# Substitutions in a minibinder against a Knr4/Smi1-like domain-containing protein

An acidic protein surface is a demanding site for a binder. Its carboxylates are well solvated, and a partner that covers them must make up for the water it displaces. The target here, a Knr4/Smi1-like domain-containing protein (possibly a single domain of it), is rich in aspartate and glutamate, interspersed with aromatic residues.

Target sequence: MTDMFLEKFRALVPKYLEDEWQEEDGLTPDELDDALADHSFTIPLVLREFYLAIGGCEDLMEAYHYFWDPEELEVDDEGFLMFLEDEDEQFTWGFRTADLSIPDPIVWRRNNARGQWKSEEGTFSEFVFDMFEWAFNDED

Starting minibinder, 84 residues: SKVKIIYRGKNLLIFIMDEEDGIYLLRVVVRVDPNSEEEIREAEERLKEELKDFEILSAKVLKAKITPKGILKIRIRILARRKQ

Predicted structure:
């Protein structure tokens, strides 16, 4: 089954890196399952497809903020599955664990100094596409 | 807030993360087999070549890890100025 998220995430490679998408840009299902094997949680469909699409593409995964590798995913003390951090470790992004069964959940951001989580008011897919467009926008 | 790729290779990525008044915030990602002296040397030589026109003001290793595939990945923040 062709999944709508998967192809859209793969398209980030030609859009921002000016290369064709290659299989090594994504993780294989076996690689991803192995990386997630020791976790007690299941990741949302959109995050799974994100890793399958570009989880091996560090050119994108570390271009702006740092997406965590699947084995590095963890839940914090307040029930948020964390997946992204900024370079200065001022902010962390995550999903509420209550939302993990939703295919494309809302993204939240924690101010690390204050420990406060606030909604980004967008789903993971919306957030990711907006973030990359912001990061790679050239002209002022 | 704007990211520009200035070098993209197998063992090395270099981004400009920000620029203000001739001062550049650079991000460098090194990806090498830690048991390969050749890959390590190649990455170092390429980094020096790509940054030859910059005066390095500061450099900080932000993170270093061995990936599950055995690759040493090092993330470095560099503050630099273009040479005259």

All structures and binding outcomes described here were computed, not measured. The starting design, which had no reliably predicted binding mode, served as the first lead, and each step was compared with the current lead.

## Step 1: Phe15→Gly

Phe15→Gly, in strand 2 of the binder, appeared to compromise predicted binding. Neither design could be placed on the target with confidence, so contacts offered no explanation. Glycine removes the whole side chain and generally suits β-strands poorly. The substitution was dropped.

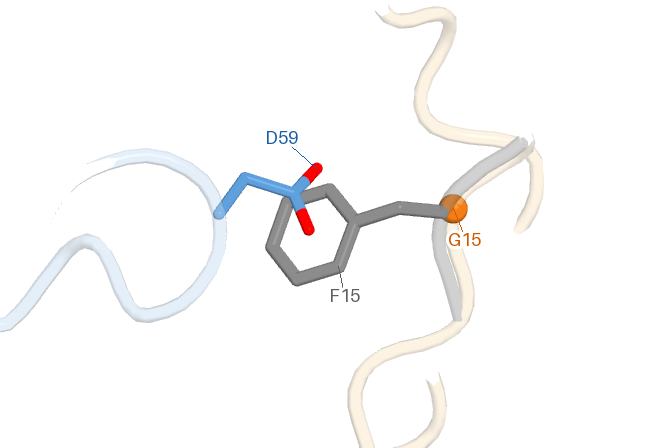
Phe15→Gly near target Asp59, with the old binder laid onto the new pose, the old side chain gray, the new one orange and target residues blue. In every panel, a dashed line is a polar contact in that particular model; the text counts only contacts that most of the models share.

## Step 2: Arg27→Asn

The Arg27→Asn variant, altered in strand 3, was set against the current lead, and its predicted binding was inferior. The binding mode remained uncertain. Losing a positive charge may have been unfavorable against so acidic a target, and arginine was retained.

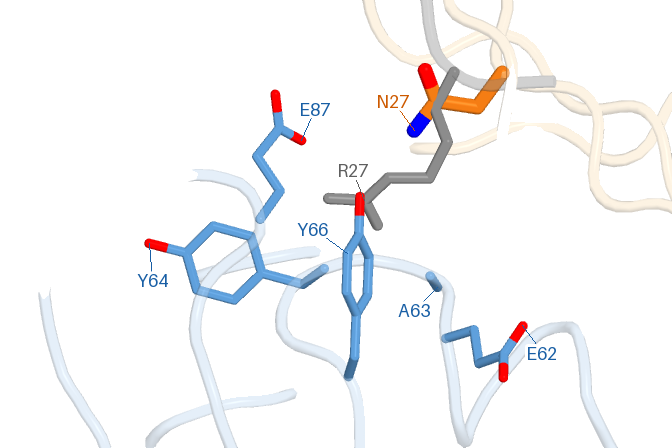
Arg27→Asn with target Glu62, Ala63, Tyr64, Tyr66 and Glu87.

## Step 3: Arg75→Asn

For this binder, Arg75→Asn in strand 5 hindered computed binding. A long cation again gave way to a short, neutral amide, but no dependable model of the complex was available to show the consequences. The lead was unchanged.

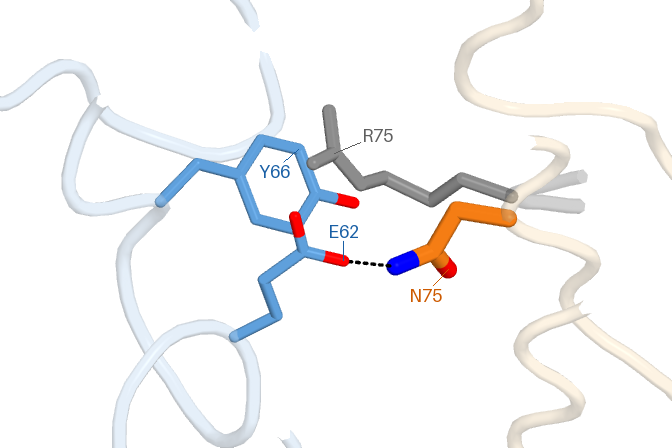
Arg75→Asn with target Glu62 and Tyr66.

## Step 4: Lys73→Ile

With Lys73→Ile, also in strand 5, the binder was predicted to grip the target less well. Isoleucine suits a strand but cannot pair with a carboxylate, which may have mattered, although neither design had a settled position on the target. Lysine stayed.

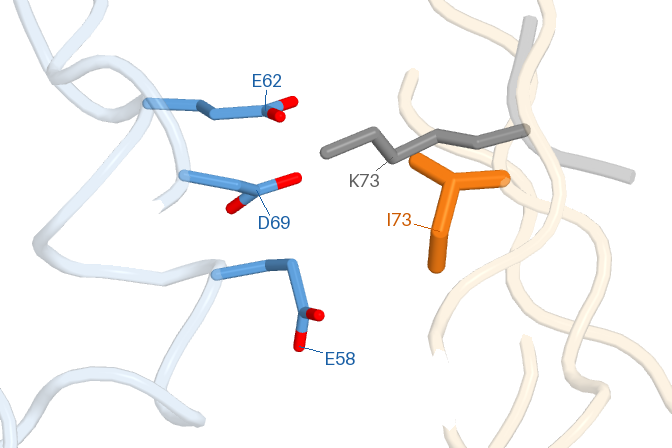
Lys73→Ile with target Glu58, Glu62 and Asp69.

## Step 5: Ile5→Val

Ile5→Val, in strand 1, appeared to weaken modelled binding. The side chain lost only a methylene group, and with both binding modes unresolved, the cause could not be traced. The starting design remained the lead.

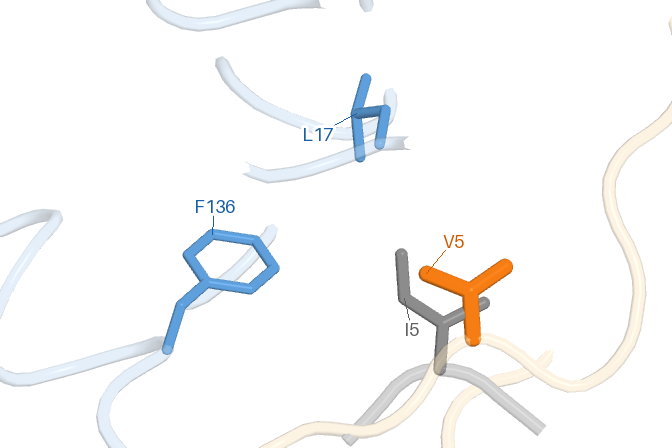
Ile5→Val with target Leu17 and Phe136.

## Step 6: Leu62→Arg

The Leu62→Arg variant, altered in strand 4, was superior to the current lead in predicted binding. A well-defined complex now emerged, in which binder Arg62 formed salt bridges with target Glu87 and Glu89 and a hydrogen bond to the Glu87 backbone. Leucine can make neither kind of interaction, so the guanidinium group plausibly anchored the binder at this acidic patch. The variant became the lead.

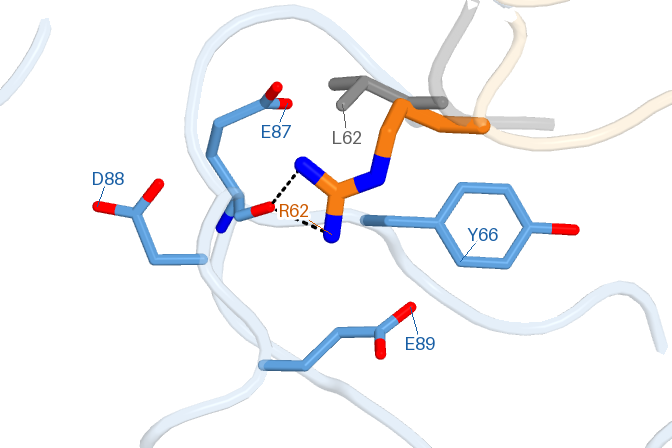
Leu62→Arg with target Tyr66, Glu87, Asp88 and Glu89.

## Step 7: Leu13→Lys and Arg62→Val

Together, Leu13→Lys in strand 2 and Arg62→Val in strand 4 severely hindered predicted binding. Binder Leu13 had rested against target Glu58 and Asp59, and binder Arg62 had held target Glu87 and Glu89. The variant no longer docked reliably. Removal of the arginine was a likely contributor, given step 6, but the two effects were not separated. Both substitutions were discarded.

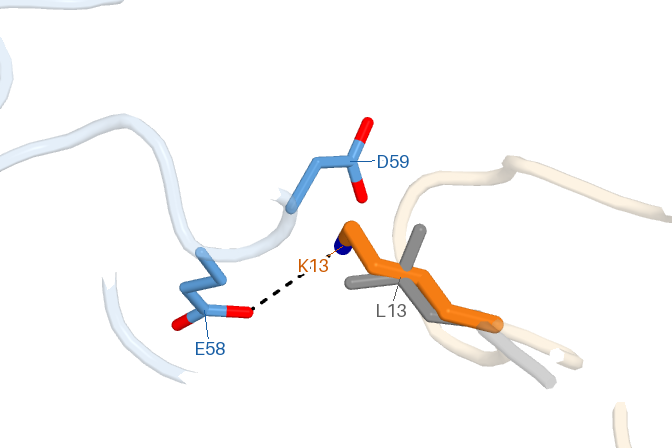
Leu13→Lys with target Glu58 and Asp59.

## Step 8: Lys2→Gly and Lys63→Arg

With Lys2→Gly in the N-terminal loop and Lys63→Arg in strand 4, the binder's computed grip was weaker. Binder Lys2 had lain against target Asn137 and hydrogen-bonded to its backbone, whereas glycine made only a main-chain hydrogen bond. Binder Arg63 reproduced the lysine's hydrogen bonding and packing with target Tyr66 and its salt bridge to Glu72.

Elsewhere, binder Arg31 gained contact with target Glu58, but binder Arg8 left target Leu17, and binder Arg62 lost its salt bridges to target Glu87 and Glu89. These losses may explain the decline, which could not be assigned to either substitution. Neither was kept.

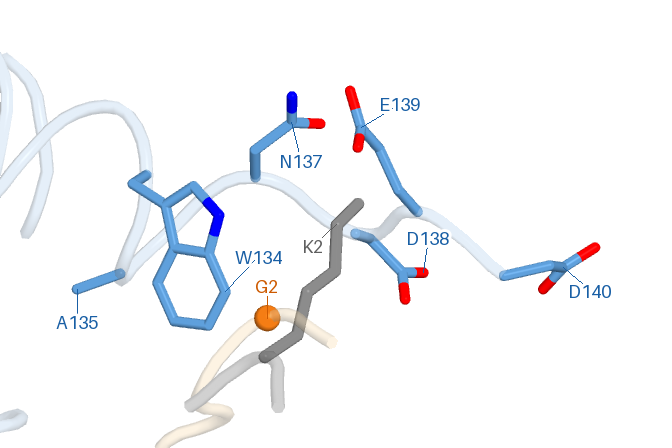
Lys2→Gly with target Trp134, Ala135 and Asn137 through Asp140.

## Step 9: Arg75→Ala

Arg75→Ala appeared to compromise predicted binding severely. In the lead, binder Arg75 lay against target Tyr66; with alanine, the binding mode became indeterminate. An arginine can cover an aromatic ring while supplying positive charge, and a methyl group does neither, which probably accounted for the loss. Arginine was retained.

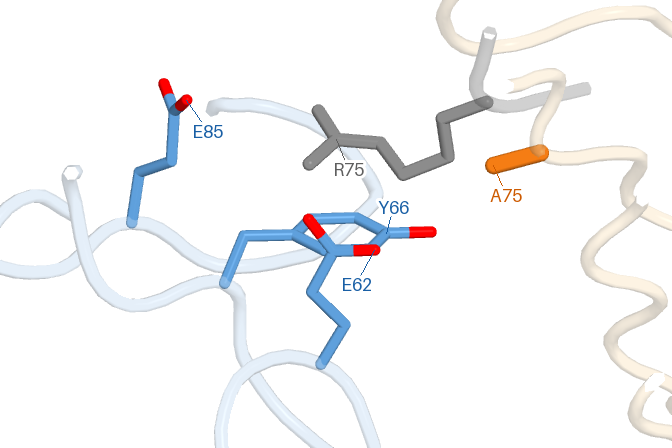
Arg75→Ala with target Glu62, Tyr66 and Glu85.

## Step 10: Val29→Ile

The Val29→Ile variant, altered in strand 3, proved superior to the current lead in the calculations. Valine had only grazed target Glu62, whereas isoleucine packed against both Glu58 and Glu62. Glutamates have nonpolar methylene groups beneath their charged tips, and the larger side chain probably reached these.

Binder Arg27 also gained hydrogen bonds to the target Ala63 backbone and to Tyr66, and packed against that tyrosine. Contacts were lost between binder Phe15 and target Glu62, and between binder Lys63 and the Tyr66 ring. Ile29 was carried forward.

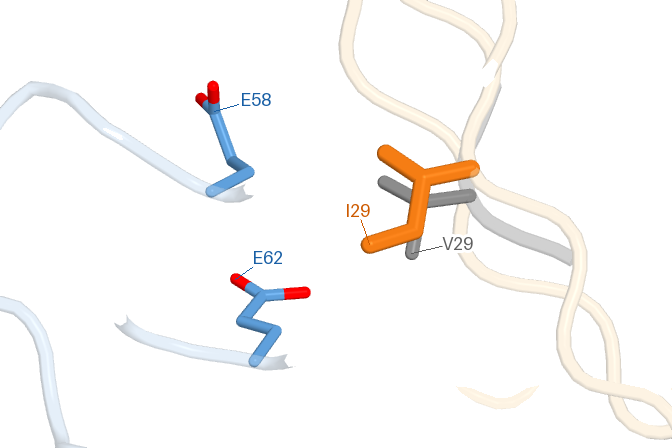
Val29→Ile with target Glu58 and Glu62.

## Step 11: Lys73→Arg

For this binder, Lys73→Arg greatly helped predicted binding. Both residues packed against target Glu58 and formed salt bridges with Glu58, Glu62 and Asp69, while binder Val3 lost contact with target Ala63 and Tyr64. The contacts alone therefore did not explain the gain. The broad, planar guanidinium may have engaged the clustered carboxylates with better geometry than lysine's amine. The variant became the lead.

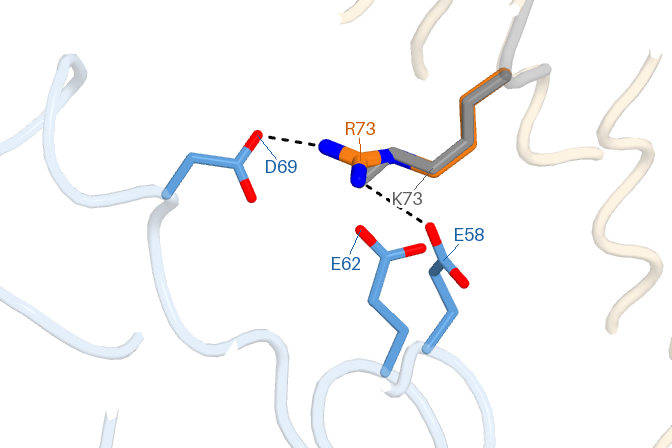
Lys73→Arg with target Glu58, Glu62 and Asp69.

## Step 12: Leu25→Lys

With Leu25→Lys in strand 3, the binder was predicted to hold the target about as well as before. Leucine had made no persistent contact, and lysine only brushed target Asp88. Binder Ile5 and Met17 lost their packing against target Phe136 and Tyr64, respectively. Extra positive charge without a firm partner seemed to offer little, and the substitution was not adopted.

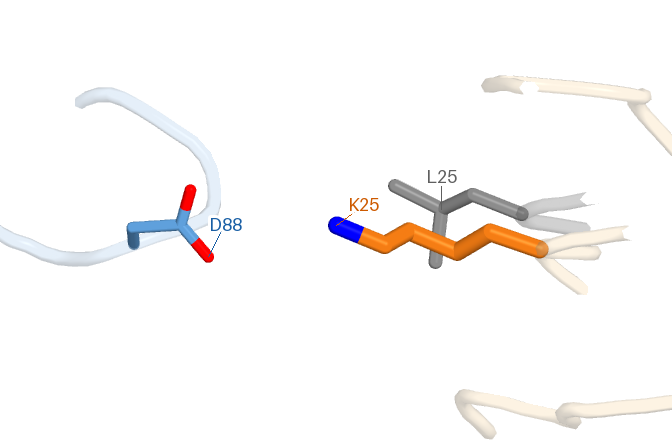
Leu25→Lys with target Asp88.

## Step 13: Leu13→Val and Lys60→Glu

Leu13→Val in strand 2, combined with Lys60→Glu in strand 4, appeared to boost modelled binding. Binder Val13 kept the leucine's contact with target Asp59 but not with Glu58, and position 60 had no lasting target contact as either residue. Binder Met17 lost its packing against target Tyr64, and binder Arg62 its salt bridge to target Glu89.

These changes did not account for the improvement. Valine's preference for strands may have contributed, but neither substitution was tested alone. Both were carried forward.

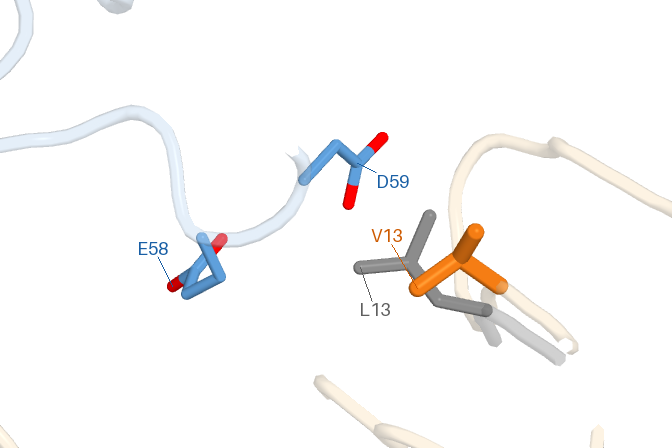
Leu13→Val with target Glu58 and Asp59.

## Step 14: Arg73→Lys

The Arg73→Lys variant was inferior to the current lead in predicted binding. Binder Arg73 had formed salt bridges with target Glu58 and Asp69. Lysine still touched Glu58 but paired with Glu62 and Asp69, and binder Ile29 lost its packing against Glu58. As in step 11, charge alone did not seem sufficient at this position, and arginine stayed.

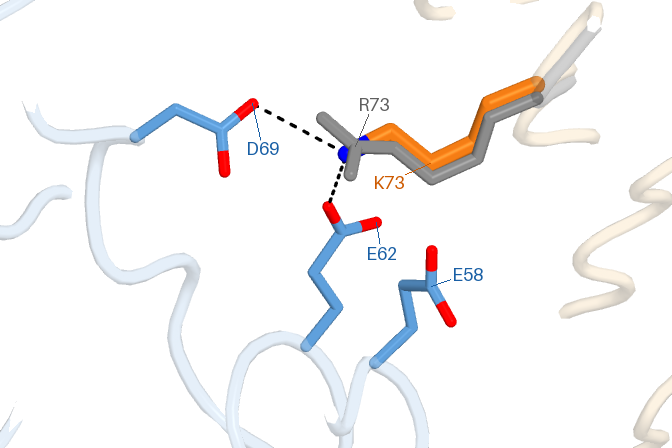
Arg73→Lys with target Glu58, Glu62 and Asp69.

## Step 15: Arg75→Asp

For this binder, Arg75→Asp greatly hindered computed binding. The arginine had packed against target Glu62 and Tyr66, forming a salt bridge with the former and a hydrogen bond with the latter. With aspartate, no credible binding mode remained. Repulsion from target Glu62 was possible, but neutral asparagine and alanine had also fared worse, which pointed to loss of the long cationic side chain as the common cause. The lead was unchanged.

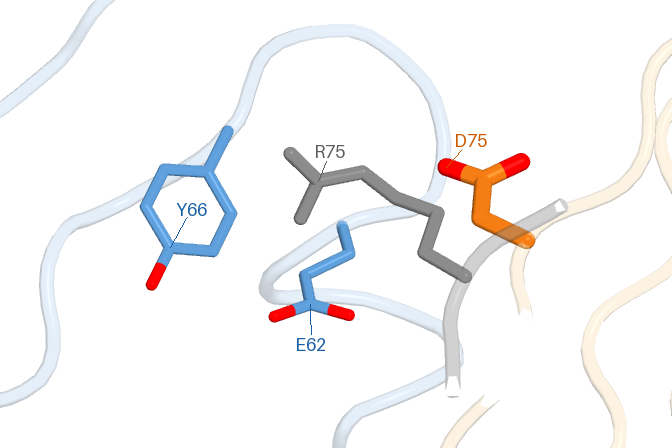
Arg75→Asp with target Glu62 and Tyr66.

## Step 16: Ser1→Thr

With Ser1→Thr at the binder's N-terminus, the predicted grip was about the same. Packing shifted from target Phe136 to Asn137 and Asp138, while the main-chain hydrogen bond with Asn137 persisted. That bond does not involve the side chain, which may explain the tolerance. Serine was retained.

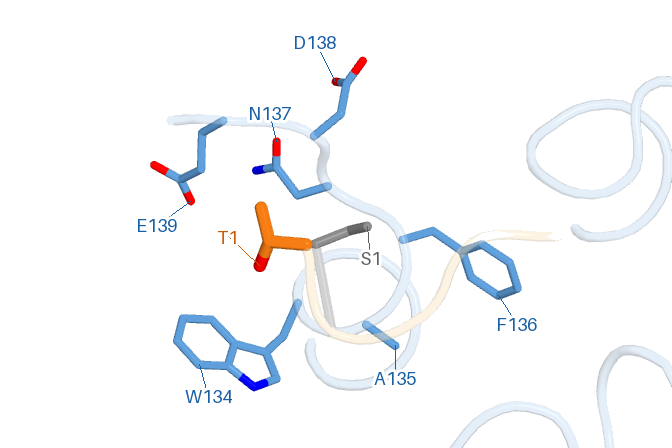
Ser1→Thr with target Trp134 through Glu139.

## Step 17: Ile29→Gln

Ile29→Gln appeared to compromise predicted binding severely. Glutamine formed a hydrogen bond to the backbone of target Glu62 but gave up the isoleucine's packing against Glu58 and Glu62. Taken with step 10, this suggested that the position needed nonpolar bulk despite its charged surroundings. The substitution was discarded.

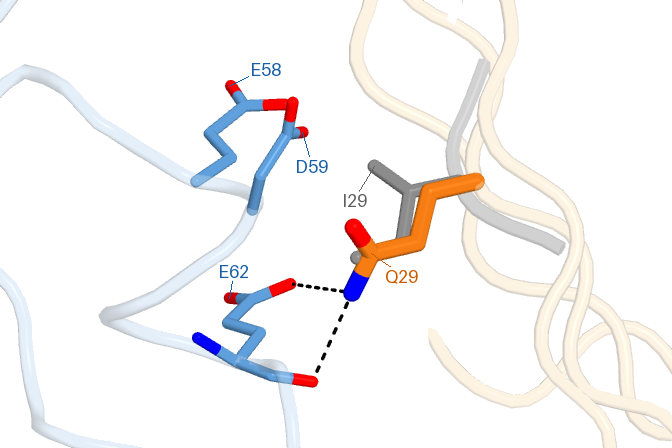
Ile29→Gln with target Glu58, Asp59 and Glu62.

## The final design

The best design was the lead from step 13, carrying Leu13→Val, Val29→Ile, Lys60→Glu, Leu62→Arg and Lys73→Arg. Its predicted binding was far better than that of the starting design, and its interface was modelled with confidence.

Final sequence: SKVKIIYRGKNLVIFIMDEEDGIYLLRVIVRVDPNSEEEIREAEERLKEELKDFEILSAEVRKAKITPKGILRIRIRILARRKQ

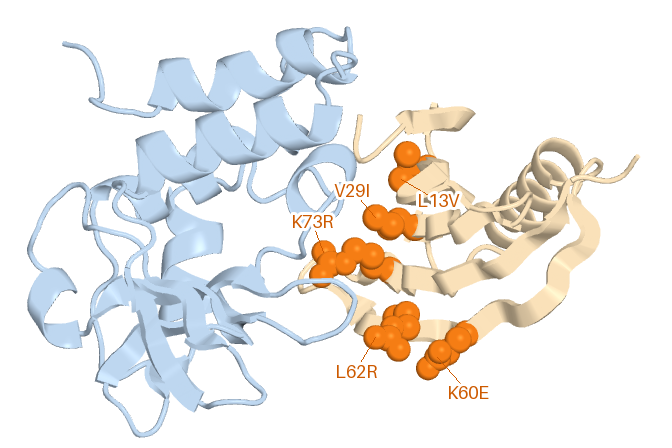
The whole final complex, with the target pale blue, the binder pale orange and side chains that differ from the start as orange spheres.

## What this target wants from a binder

The predictions favored a β-sheet face with arginines placed against specific acidic groups. Binder Arg73 paired with target Glu58 and Asp69, Arg75 with target Glu62 and Tyr66, and Arg62 with target Glu87. Binder Arg27 hydrogen-bonded to the target backbone from Glu62 to Tyr64 and also engaged Tyr66 and Glu87. Further salt bridges came from binder Arg8, Arg31, Lys63, Lys65, Lys69 and Arg77, none of which was tested alone.

Among these charges, the models favored nonpolar packing, most clearly by binder Ile29 against target Glu58 and Glu62. Binder Val13 and Phe15 lay against target Asp59, with Phe15 also reaching Ala63. The binder's first three residues ran along target Trp134 to Asn137, making main-chain hydrogen bonds, and position 1 accepted serine or threonine.

The predictions disfavored short or acidic residues at binder position 75, lysine or isoleucine in place of Arg73, and valine or glutamine in place of Ile29. Arg27→Asn, Phe15→Gly and Ile5→Val were also unfavorable, although tested only before a binding mode was established. Placement seemed to matter more than net charge: an added lysine at position 25 brought no predicted benefit, and a glutamate was accommodated at position 60, which made no lasting contact with the target.